# Design review: a helical minibinder against MsrA

A lone tryptophan, in the company of several tyrosines, marked the site this minibinder addressed on peptide methionine sulfoxide reductase MsrA from Mycoplasma pneumoniae. The enzyme repairs oxidized methionine in proteins.

Target sequence: MKQIYFGGGCFWGTQKYFDLIKGVQKTSVGYLNSNMKNPTYEQVCSGQTNAVEAVFVEYDENKVSLNELIDAFFKVIDPTIRNRQGNDIGTQYRTGVYWVDPQDEQLITQKFRELQANYPKPIVTENRAMENYFLAEEYHQDYLKKNPHGYCHIKFD

Starting binder, 86 residues: NDDMTEEEIEAELARLRRKFQHLKRQFHRLLRAKAKGLTVVPEGDEDTDIKPQDLLRPGMSSSEVAFIYHKAMNELLAEIKAVENR

Predicted starting complex, target first:
């Protein structure tokens, strides 16, 4: 089992998306790389914490590779827009791939170089270490499973 | 009339997206308060045409509040999409 974090906009839709990927075993949502311990939603929305709305992903590397996860992730984000995904505007909605295993940094770097050919604008999606992660409030966890008609920034086709 | 200028379209999108952000933040504030057992009556957002807070009643469950706010959010997203397609 390997662990990694993704910032892909509103974490309600992002969590639902990763839960549908074969080989993903566990997910949660939270606030990642915050300047403040245990930030509230309001503190994150202010931008003062610089935190990302992120999804924790634990996956079976024998069933899905990191490269396959990043390919899937880039299908549902715009990696060329800073601090925004769709109608969600703010630093908390910036995109990123946040590694736990330091060996993943080079893999992500190489993958982003390959993906750049698909985009006329520079990829601005972050490739950074996960430094901290604060689990979001319980009502955020599995939100779209609990509320199937809730807001989702990702189109599932 | 579908002949809005590009500047008028961008201004309307900015206005609608600001309303969406305010609505989403207001919804989250209500859900957080209910999870703590507090009663919150949100102050009206004077910059919105959609006022789901006016439909709230004391004693509503989190699911009832969510239904009201999800409907309002989805209507606003549809309005945004209609302007984007002009």
């Amino acid at each position: 089992m390997k662990q990694i974090y993704f910032g892909g906009g509103c974490f309600w839709g992002t969590q639902k998306y990763f839960d549908l990927i074969k080989g993903v075993q566990k997910t949660s949502v939270g606030y990642l790389n915050s300047n403040m311990k245990n930030p509230t939603y309001e503190q994150v929305c202010s931008g003062q914490t610089n935190a990302v709305e992120a999804v924790f992903v634990e996956y079976d590397e024998n069933k899905v590779s990191l490269n396959e996860l990043i390919d899937a992730f880039f299908k549902v984000i715009d990696p060329t827009i800073r601090n925004r995904q769709g109608n969600d505007i703010g630093t908390q909605y910036r995109t990123g791939v946040y590694w736990v295993d330091p060996q993943d940094e080079q893999l992500i770097t190489q993958k982003f170089r390959e993906l750049q050919a698909n985009y006329p604008k520079p990829i601005v999606t972050e490739n950074r270490a996960m430094e901290n992660y604060f689990l979001a409030e319980e009502y955020h966890q599995d939100y779209l499973k609990k509320n199937p008609h809730g807001y989702c920034h990702i189109k599932f086709d | 009339n579908d002949d809005m200028t590009e500047e008028e379209i961008e201004a309307e999108l900015a206005r609608l997206r600001r309303k969406f952000q305010h609505l989403k933040r207001q919804f989250h504030r209500l859900l957080r308060a209910k999870a703590k057992g507090l009663t919150v009556v949100p102050e009206g957002d004077e910059d919105t045409d959609i006022k789901p807070q006016d439909l709230l009643r004391p004693g509503m469950s989190s699911s009832e509040v969510a239904f009201i706010y999800h409907k309002a959010m989805n209507e606003l997203l549809a309005e945004i999409k209609a302007v984007e397609n002009r």

Every structure and every effect on binding described here was a computational judgment, not a measurement.

The starting binder met the target with two helices. Helix 1 ran from the target loop carrying Asn87, Asp88 and Ile89, past Trp12, to Tyr139. Helix 2 lay against the target's Tyr143, Tyr151 and Asn87. Each step made one substitution in the template, meaning the best design up to that point.

## Side chains facing the target's loops

Step 1 changed the binder's asparagine 74 to tyrosine and yielded a binder predicted to be looser. The asparagine, on helix 2, had only grazed the target's His149. The variant could not be placed with confidence, so no contacts were available to explain why the larger ring fared worse. The starting design remained the template.

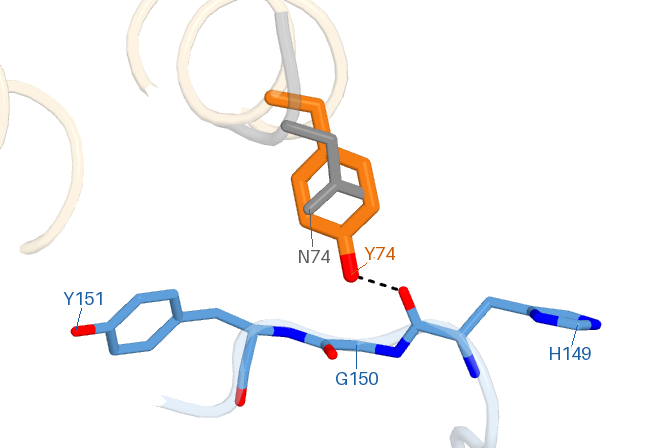
Asparagine 74 to tyrosine, with the old side chain in gray, the new one in orange, and the target's His149, Gly150 and Tyr151 in blue. Here and below, any dashes link polar atoms that lie close in one sampled model; a bond that most other predictions lack is treated as absent in the text.

Step 2 changed lysine 24 to glycine, and of the two designs the template was by far the better predicted binder. From helix 1, the lysine had formed a salt bridge with the target's Asp88, hydrogen bonded to Tyr93 and rested against Tyr151. Glycine had no side chain for any of these roles, and the variant had no reliable pose. The missing interactions were the likely cause, perhaps compounded by glycine's tendency to destabilize helices.

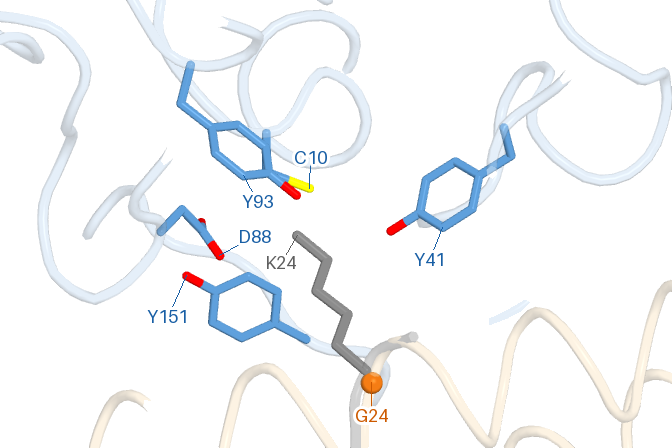
Lysine 24 to glycine, laid onto the earlier design's pose, with the target's Asp88, Tyr93 and Tyr151.

In step 3, isoleucine 80 to tyrosine made the design a much poorer predicted binder than the template. The isoleucine, on helix 2, had leaned on the target's Asn87, whereas the variant found no dependable placement. A long aromatic side chain may have been too large beside that loop, although no trustworthy structure confirmed it. Isoleucine stayed.

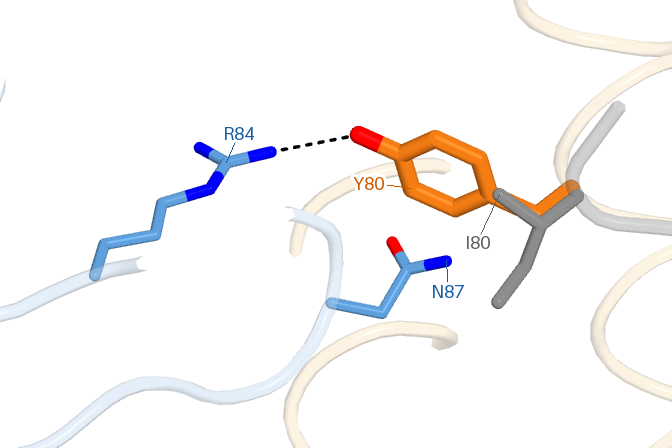
Isoleucine 80 to tyrosine, with the target's Arg84 and Asn87.

## Helix 1 beside the target's Tyr139 and Trp12

In step 4, arginine 32 to aspartate made for a better predicted binder. Both side chains lay against the target's Tyr139, and the aspartate also brought its negative charge close to the target's Glu137. Such a pairing is ordinarily unfavorable, so the contacts did not account for the gain. The variant became the template.

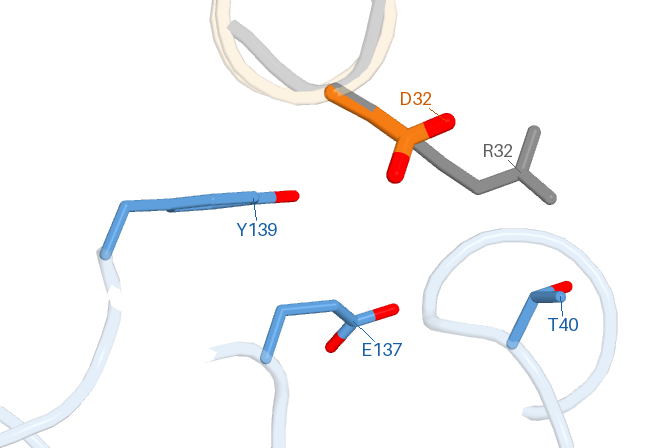
Arginine 32 to aspartate, with the target's Thr40, Glu137 and Tyr139.

Step 5 set phenylalanine 27 to leucine against that template, and the predicted advantage went to the variant. The phenylalanine had pressed against the target's Trp12 and Tyr143, which the leucine only brushed. Nearby, the binder's Lys24 gained contact with Trp12, and its His28 left Trp12 to pack against and hydrogen bond with the target's Tyr139. The binder's Ala35 and His70 lost contact with the target's Tyr139 and Asn147, respectively. The smaller side chain may have let its neighbors settle more favorably around the tryptophan. Leu27 was carried forward with Asp32.

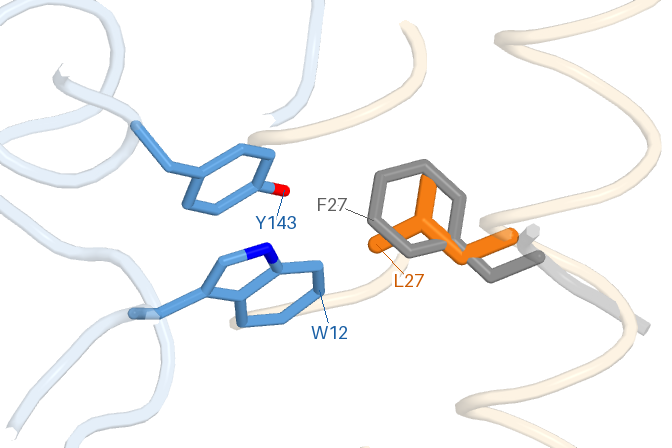
Phenylalanine 27 to leucine, with the target's Trp12 and Tyr143.

## The target's aromatic surface and Asn87 loop

Step 6, leucine 77 to valine, yielded a binder computed to be about equivalent to the template. The shorter side chain on helix 2 still reached the target's Tyr151 but no longer Asn87. The binder's Asn74 gained a hydrogen bond to the backbone of the target's His149, possibly offsetting packing lost here and along helix 1. The template kept leucine.

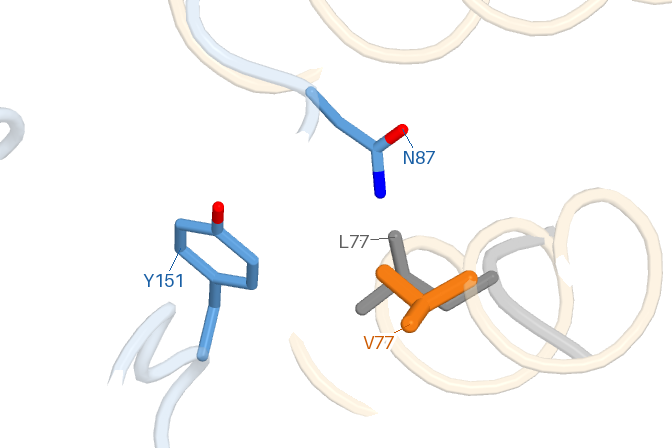
Leucine 77 to valine, with the target's Asn87 and Tyr151.

Step 7 changed lysine 24 to tryptophan, and between the two, the template was the better predicted binder by a wide margin. In the template, the lysine lay against the target's Trp12 and Tyr151 while its amine engaged Asp88 and Tyr93. The variant gave no credible pose. Since both glycine and a large ring fared badly here, the position probably depended on a slender chain with a positive tip.

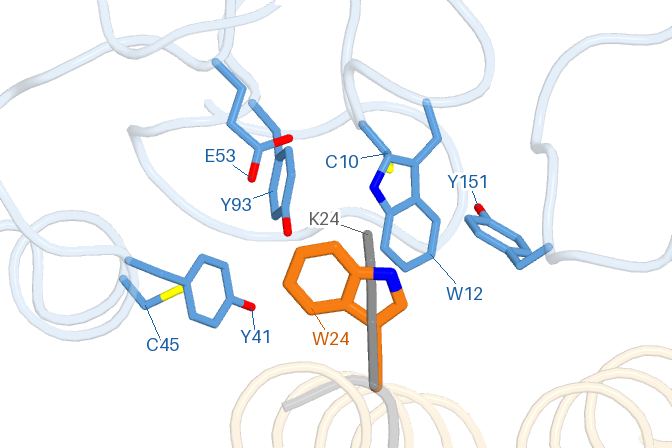
Lysine 24 to tryptophan, with target residues including Trp12, Tyr41, Tyr93 and Tyr151.

In step 8, histidine 28 to tyrosine left the design a roughly equivalent binder in the prediction. The histidine, on helix 1, had packed against the target's Tyr41 and Tyr139 and hydrogen bonded to Tyr139 and His140. The tyrosine gave up those bonds and lay against the target's Trp12, Tyr41 and His140. New hydrogen bonds linked the binder's Gln21 to the target's Asp88 and Asn87 backbone, and the binder's Asp32 to Tyr139. The histidine's bonds thus appeared replaceable, but the template was unchanged.

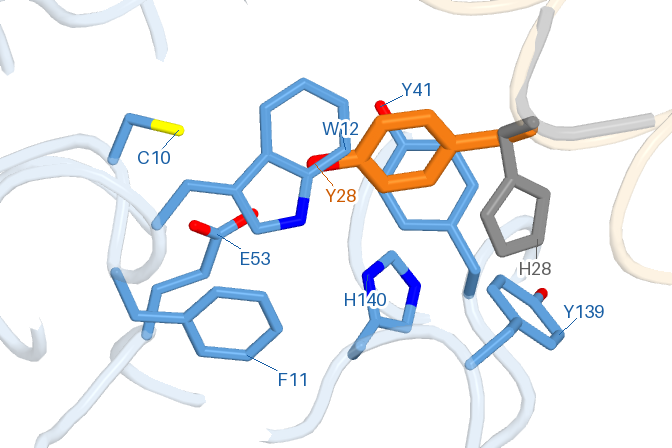
Histidine 28 to tyrosine, with target residues including Trp12, Tyr41, Tyr139 and His140.

In step 9, phenylalanine 20 to tyrosine made for a worse predicted binder. The phenylalanine, on helix 1, had touched both Asn87 and Tyr151 of the target, while the tyrosine kept only Asn87. Tyr151 also lost its packing with the binder's Lys24 and its backbone hydrogen bond with the binder's His70, and the binder's His28 rearranged its contacts. The added hydroxyl seemed to disturb the fit well beyond its own position, and it was not kept.

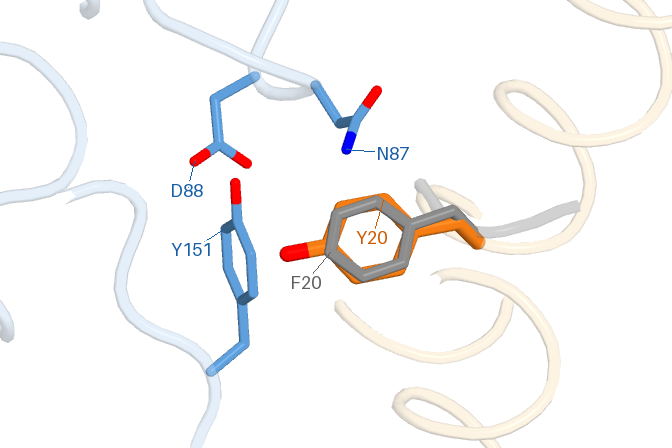
Phenylalanine 20 to tyrosine, with the target's Asn87, Asp88 and Tyr151.

Step 10 compared alanine 66 to phenylalanine with the template, and the template held the predicted advantage. The alanine, on helix 2, had scarcely reached the target's Tyr143 and Asn147, and the ring packed against both. However, the binder's His70, a turn away, gained contact with Asn147 while losing the target's Trp12 and its bond to the Tyr151 backbone. Filling the gap may have displaced a more useful neighbor.

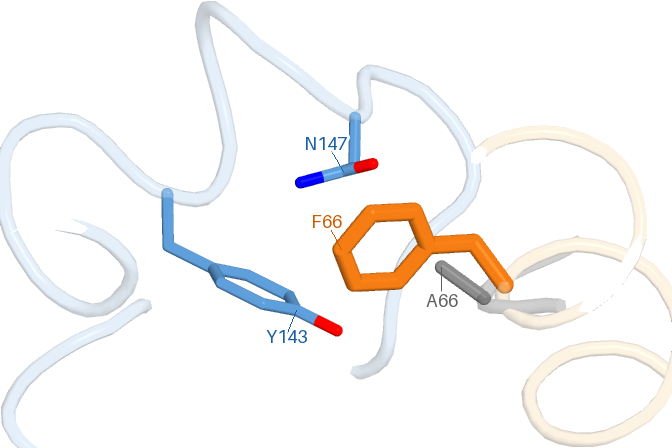
Alanine 66 to phenylalanine, with the target's Tyr143 and Asn147.

## Charged and polar contacts on both helices

Step 11, arginine 17 to lysine, yielded a binder expected to be looser. The arginine, on helix 1, had hydrogen bonded to the target's Asn87 and lain along Asn87 and Ile89. Lysine lost these contacts yet still held a positive charge near the target's Arg84, and the binder's Ile80 also came away from Asn87. Arginine's reach and broad guanidinium group probably mattered more than its charge, and it was retained.

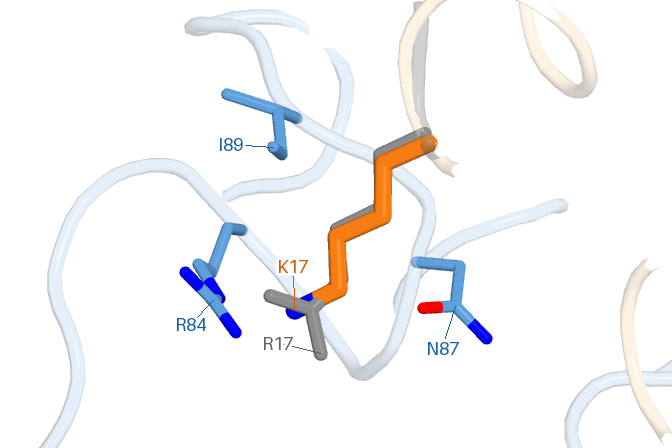
Arginine 17 to lysine, with the target's Arg84, Asn87 and Ile89.

Step 12 changed arginine 29 to asparagine, and neither variant nor template was clearly the better predicted binder. On helix 1, a salt bridge to the target's Glu42 gave way to a hydrogen bond, with packing against Glu42 preserved. The binder's Gln21 also bonded to the backbone of the target's Asn87. A neutral polar partner apparently sufficed for this glutamate, though the template kept arginine.

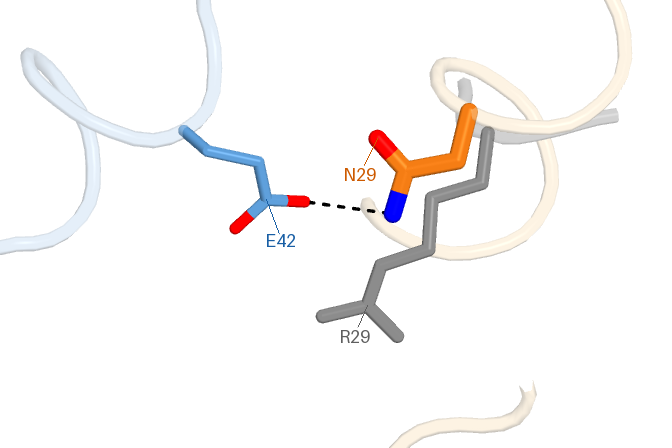
Arginine 29 to asparagine, with the target's Glu42.

In step 13, histidine 70 to isoleucine made the design a poorer predicted binder than the template. From helix 2, the histidine had nestled among the target's Trp12, Tyr143, Gly150 and Tyr151, hydrogen bonding to Tyr143 and the Tyr151 backbone. Isoleucine touched only the target's Asn147. The binder's Arg29 also parted from Glu42 on the target, while its Asn74 gained a bond to the target's His149 backbone. This niche seemed to suit a flat, polar ring, and histidine stayed.

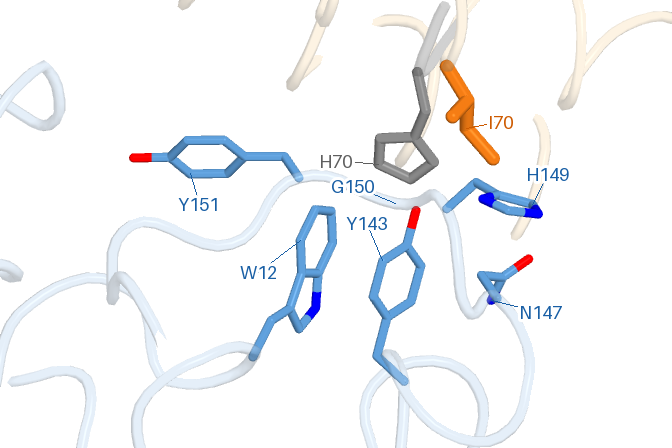
Histidine 70 to isoleucine, with the target's Trp12, Tyr143, Asn147, Gly150 and Tyr151.

In step 14, aspartate 32 to glutamate left predicted binding essentially unchanged. The longer acid likewise rested on the target's Tyr139 and sat near Glu137. The position seemed indifferent to an extra methylene, and aspartate remained in the template.

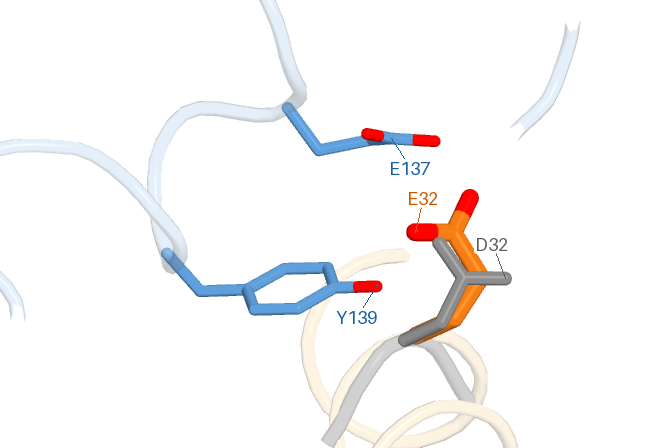
Aspartate 32 to glutamate, with the target's Glu137 and Tyr139.

Step 15 matched lysine 81 to glutamate against the template, and the prediction was a tie. The substitution removed a positive charge on helix 2 near the target's Lys155, but the glutamate formed no lasting contact in return. These flexible side chains may have been too exposed to solvent for their charges to matter. The substitution was not carried forward.

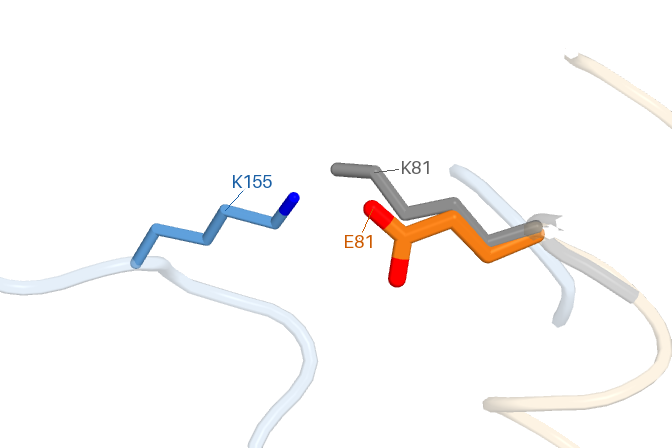
Lysine 81 to glutamate, with the target's Lys155.

## Helix 1 along the target's Tyr139, His140 and Tyr143

Step 16, histidine 28 to valine, yielded a binder predicted to be tighter. Valine gave up the histidine's hydrogen bonds to the target's Tyr139 and His140, but packed against Trp12 and His140 as well as Tyr41 and Tyr139. Tyr139 also gained a hydrogen bond with the binder's Asp32 and contact with its Ala35, while the binder's Lys24 left the target's Tyr151. A compact nonpolar group plausibly fitted among these rings better than either histidine or tyrosine had. Val28 entered the template.

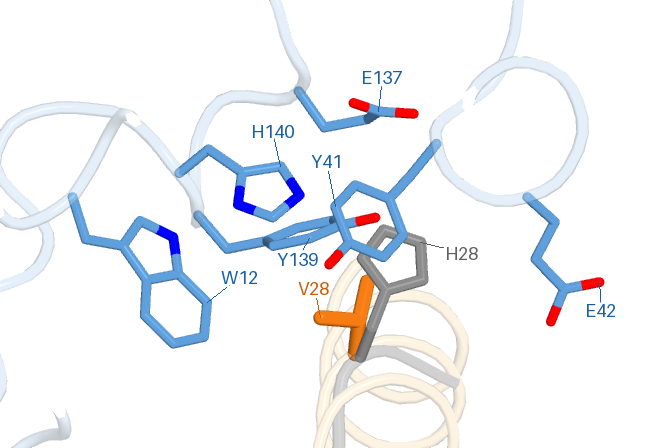
Histidine 28 to valine, with target residues including Trp12, Tyr41, Tyr139 and His140.

Step 17 changed leucine 31 to arginine, and of the pair, the template was much the better predicted binder. Arginine preserved the leucine's contact with the target's Tyr139 and added a hydrogen bond to Asn147. However, the binder's Ala35 lost Tyr139, and its Arg29 lost both packing and salt bridge with the target's Glu42. Placing a long, charged side chain against an aromatic surface may have cost far more than the new bond returned.

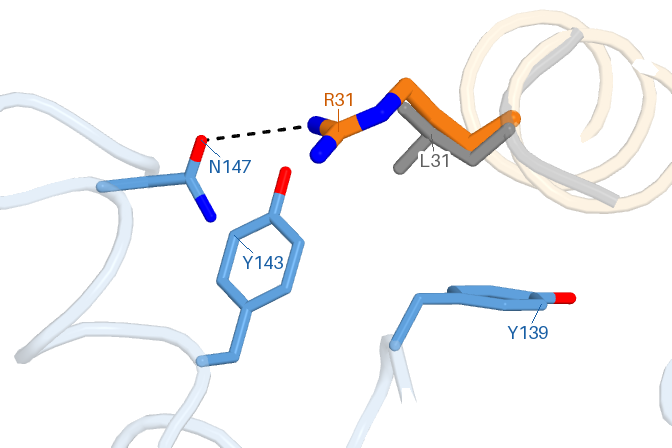
Leucine 31 to arginine, with the target's Tyr139, Tyr143 and Asn147.

In step 18, leucine 31 to isoleucine made the design a poorer predicted binder than the template. Isoleucine touched the target's Tyr143 as well as Tyr139, and the binder's Lys24 and Asn74 gained contacts with the target's Tyr151 and His149, respectively. As in the previous step, though, the binder's Arg29 separated from the target's Glu42. Both replacements may have altered how helix 1 sat, suggesting that leucine's shape mattered as well as its nonpolar character. Leucine stayed.

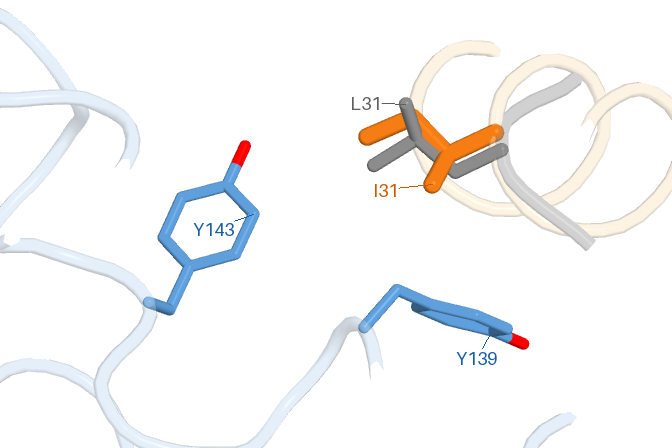
Leucine 31 to isoleucine, with the target's Tyr139 and Tyr143.

## The interface as a whole

The best design was the template from step 16, which combined arginine 32 to aspartate, phenylalanine 27 to leucine and histidine 28 to valine. It was predicted to bind far better than the starting design, and its interface was modelled with confidence.

Best design: NDDMTEEEIEAELARLRRKFQHLKRQLVRLLDAKAKGLTVVPEGDEDTDIKPQDLLRPGMSSSEVAFIYHKAMNELLAEIKAVENR

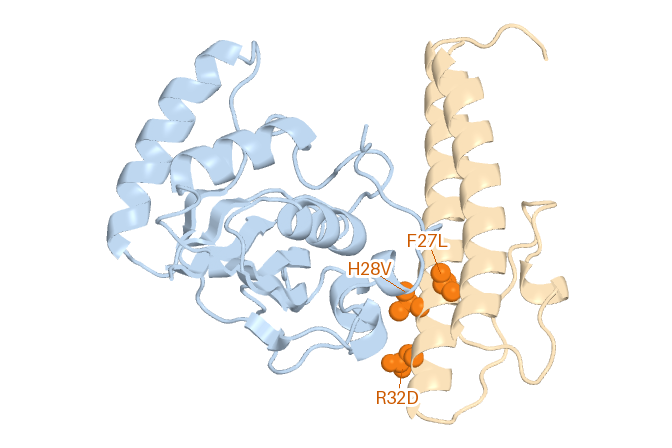
The whole final complex, with the target in pale blue, the binder in pale orange, and the side chains that differ from the start as orange spheres.

On helix 1, the predictions favored a lysine at 24 to reach the target's Asp88 and Tyr93, an arginine at 17 to bond with its Asn87, and a phenylalanine at 20 against its Asn87 and Tyr151. Around the target's Trp12 and Tyr139, they preferred modest aliphatic side chains from the binder: Leu27, Val28 and Leu31. Either acid served at binder position 32. On helix 2, they favored histidine at 70 for packing and hydrogen bonds together, with isoleucine at 80. Binder positions 29, 77 and 81 each tolerated the one alternative tried.

The predictions disfavored aromatic bulk at binder positions 66, 74 and 80, and even conservative substitutions at 17, 20 and 31. The largest predicted losses came from replacing the binder's Lys24, putting tyrosine at 80 or putting arginine at 31.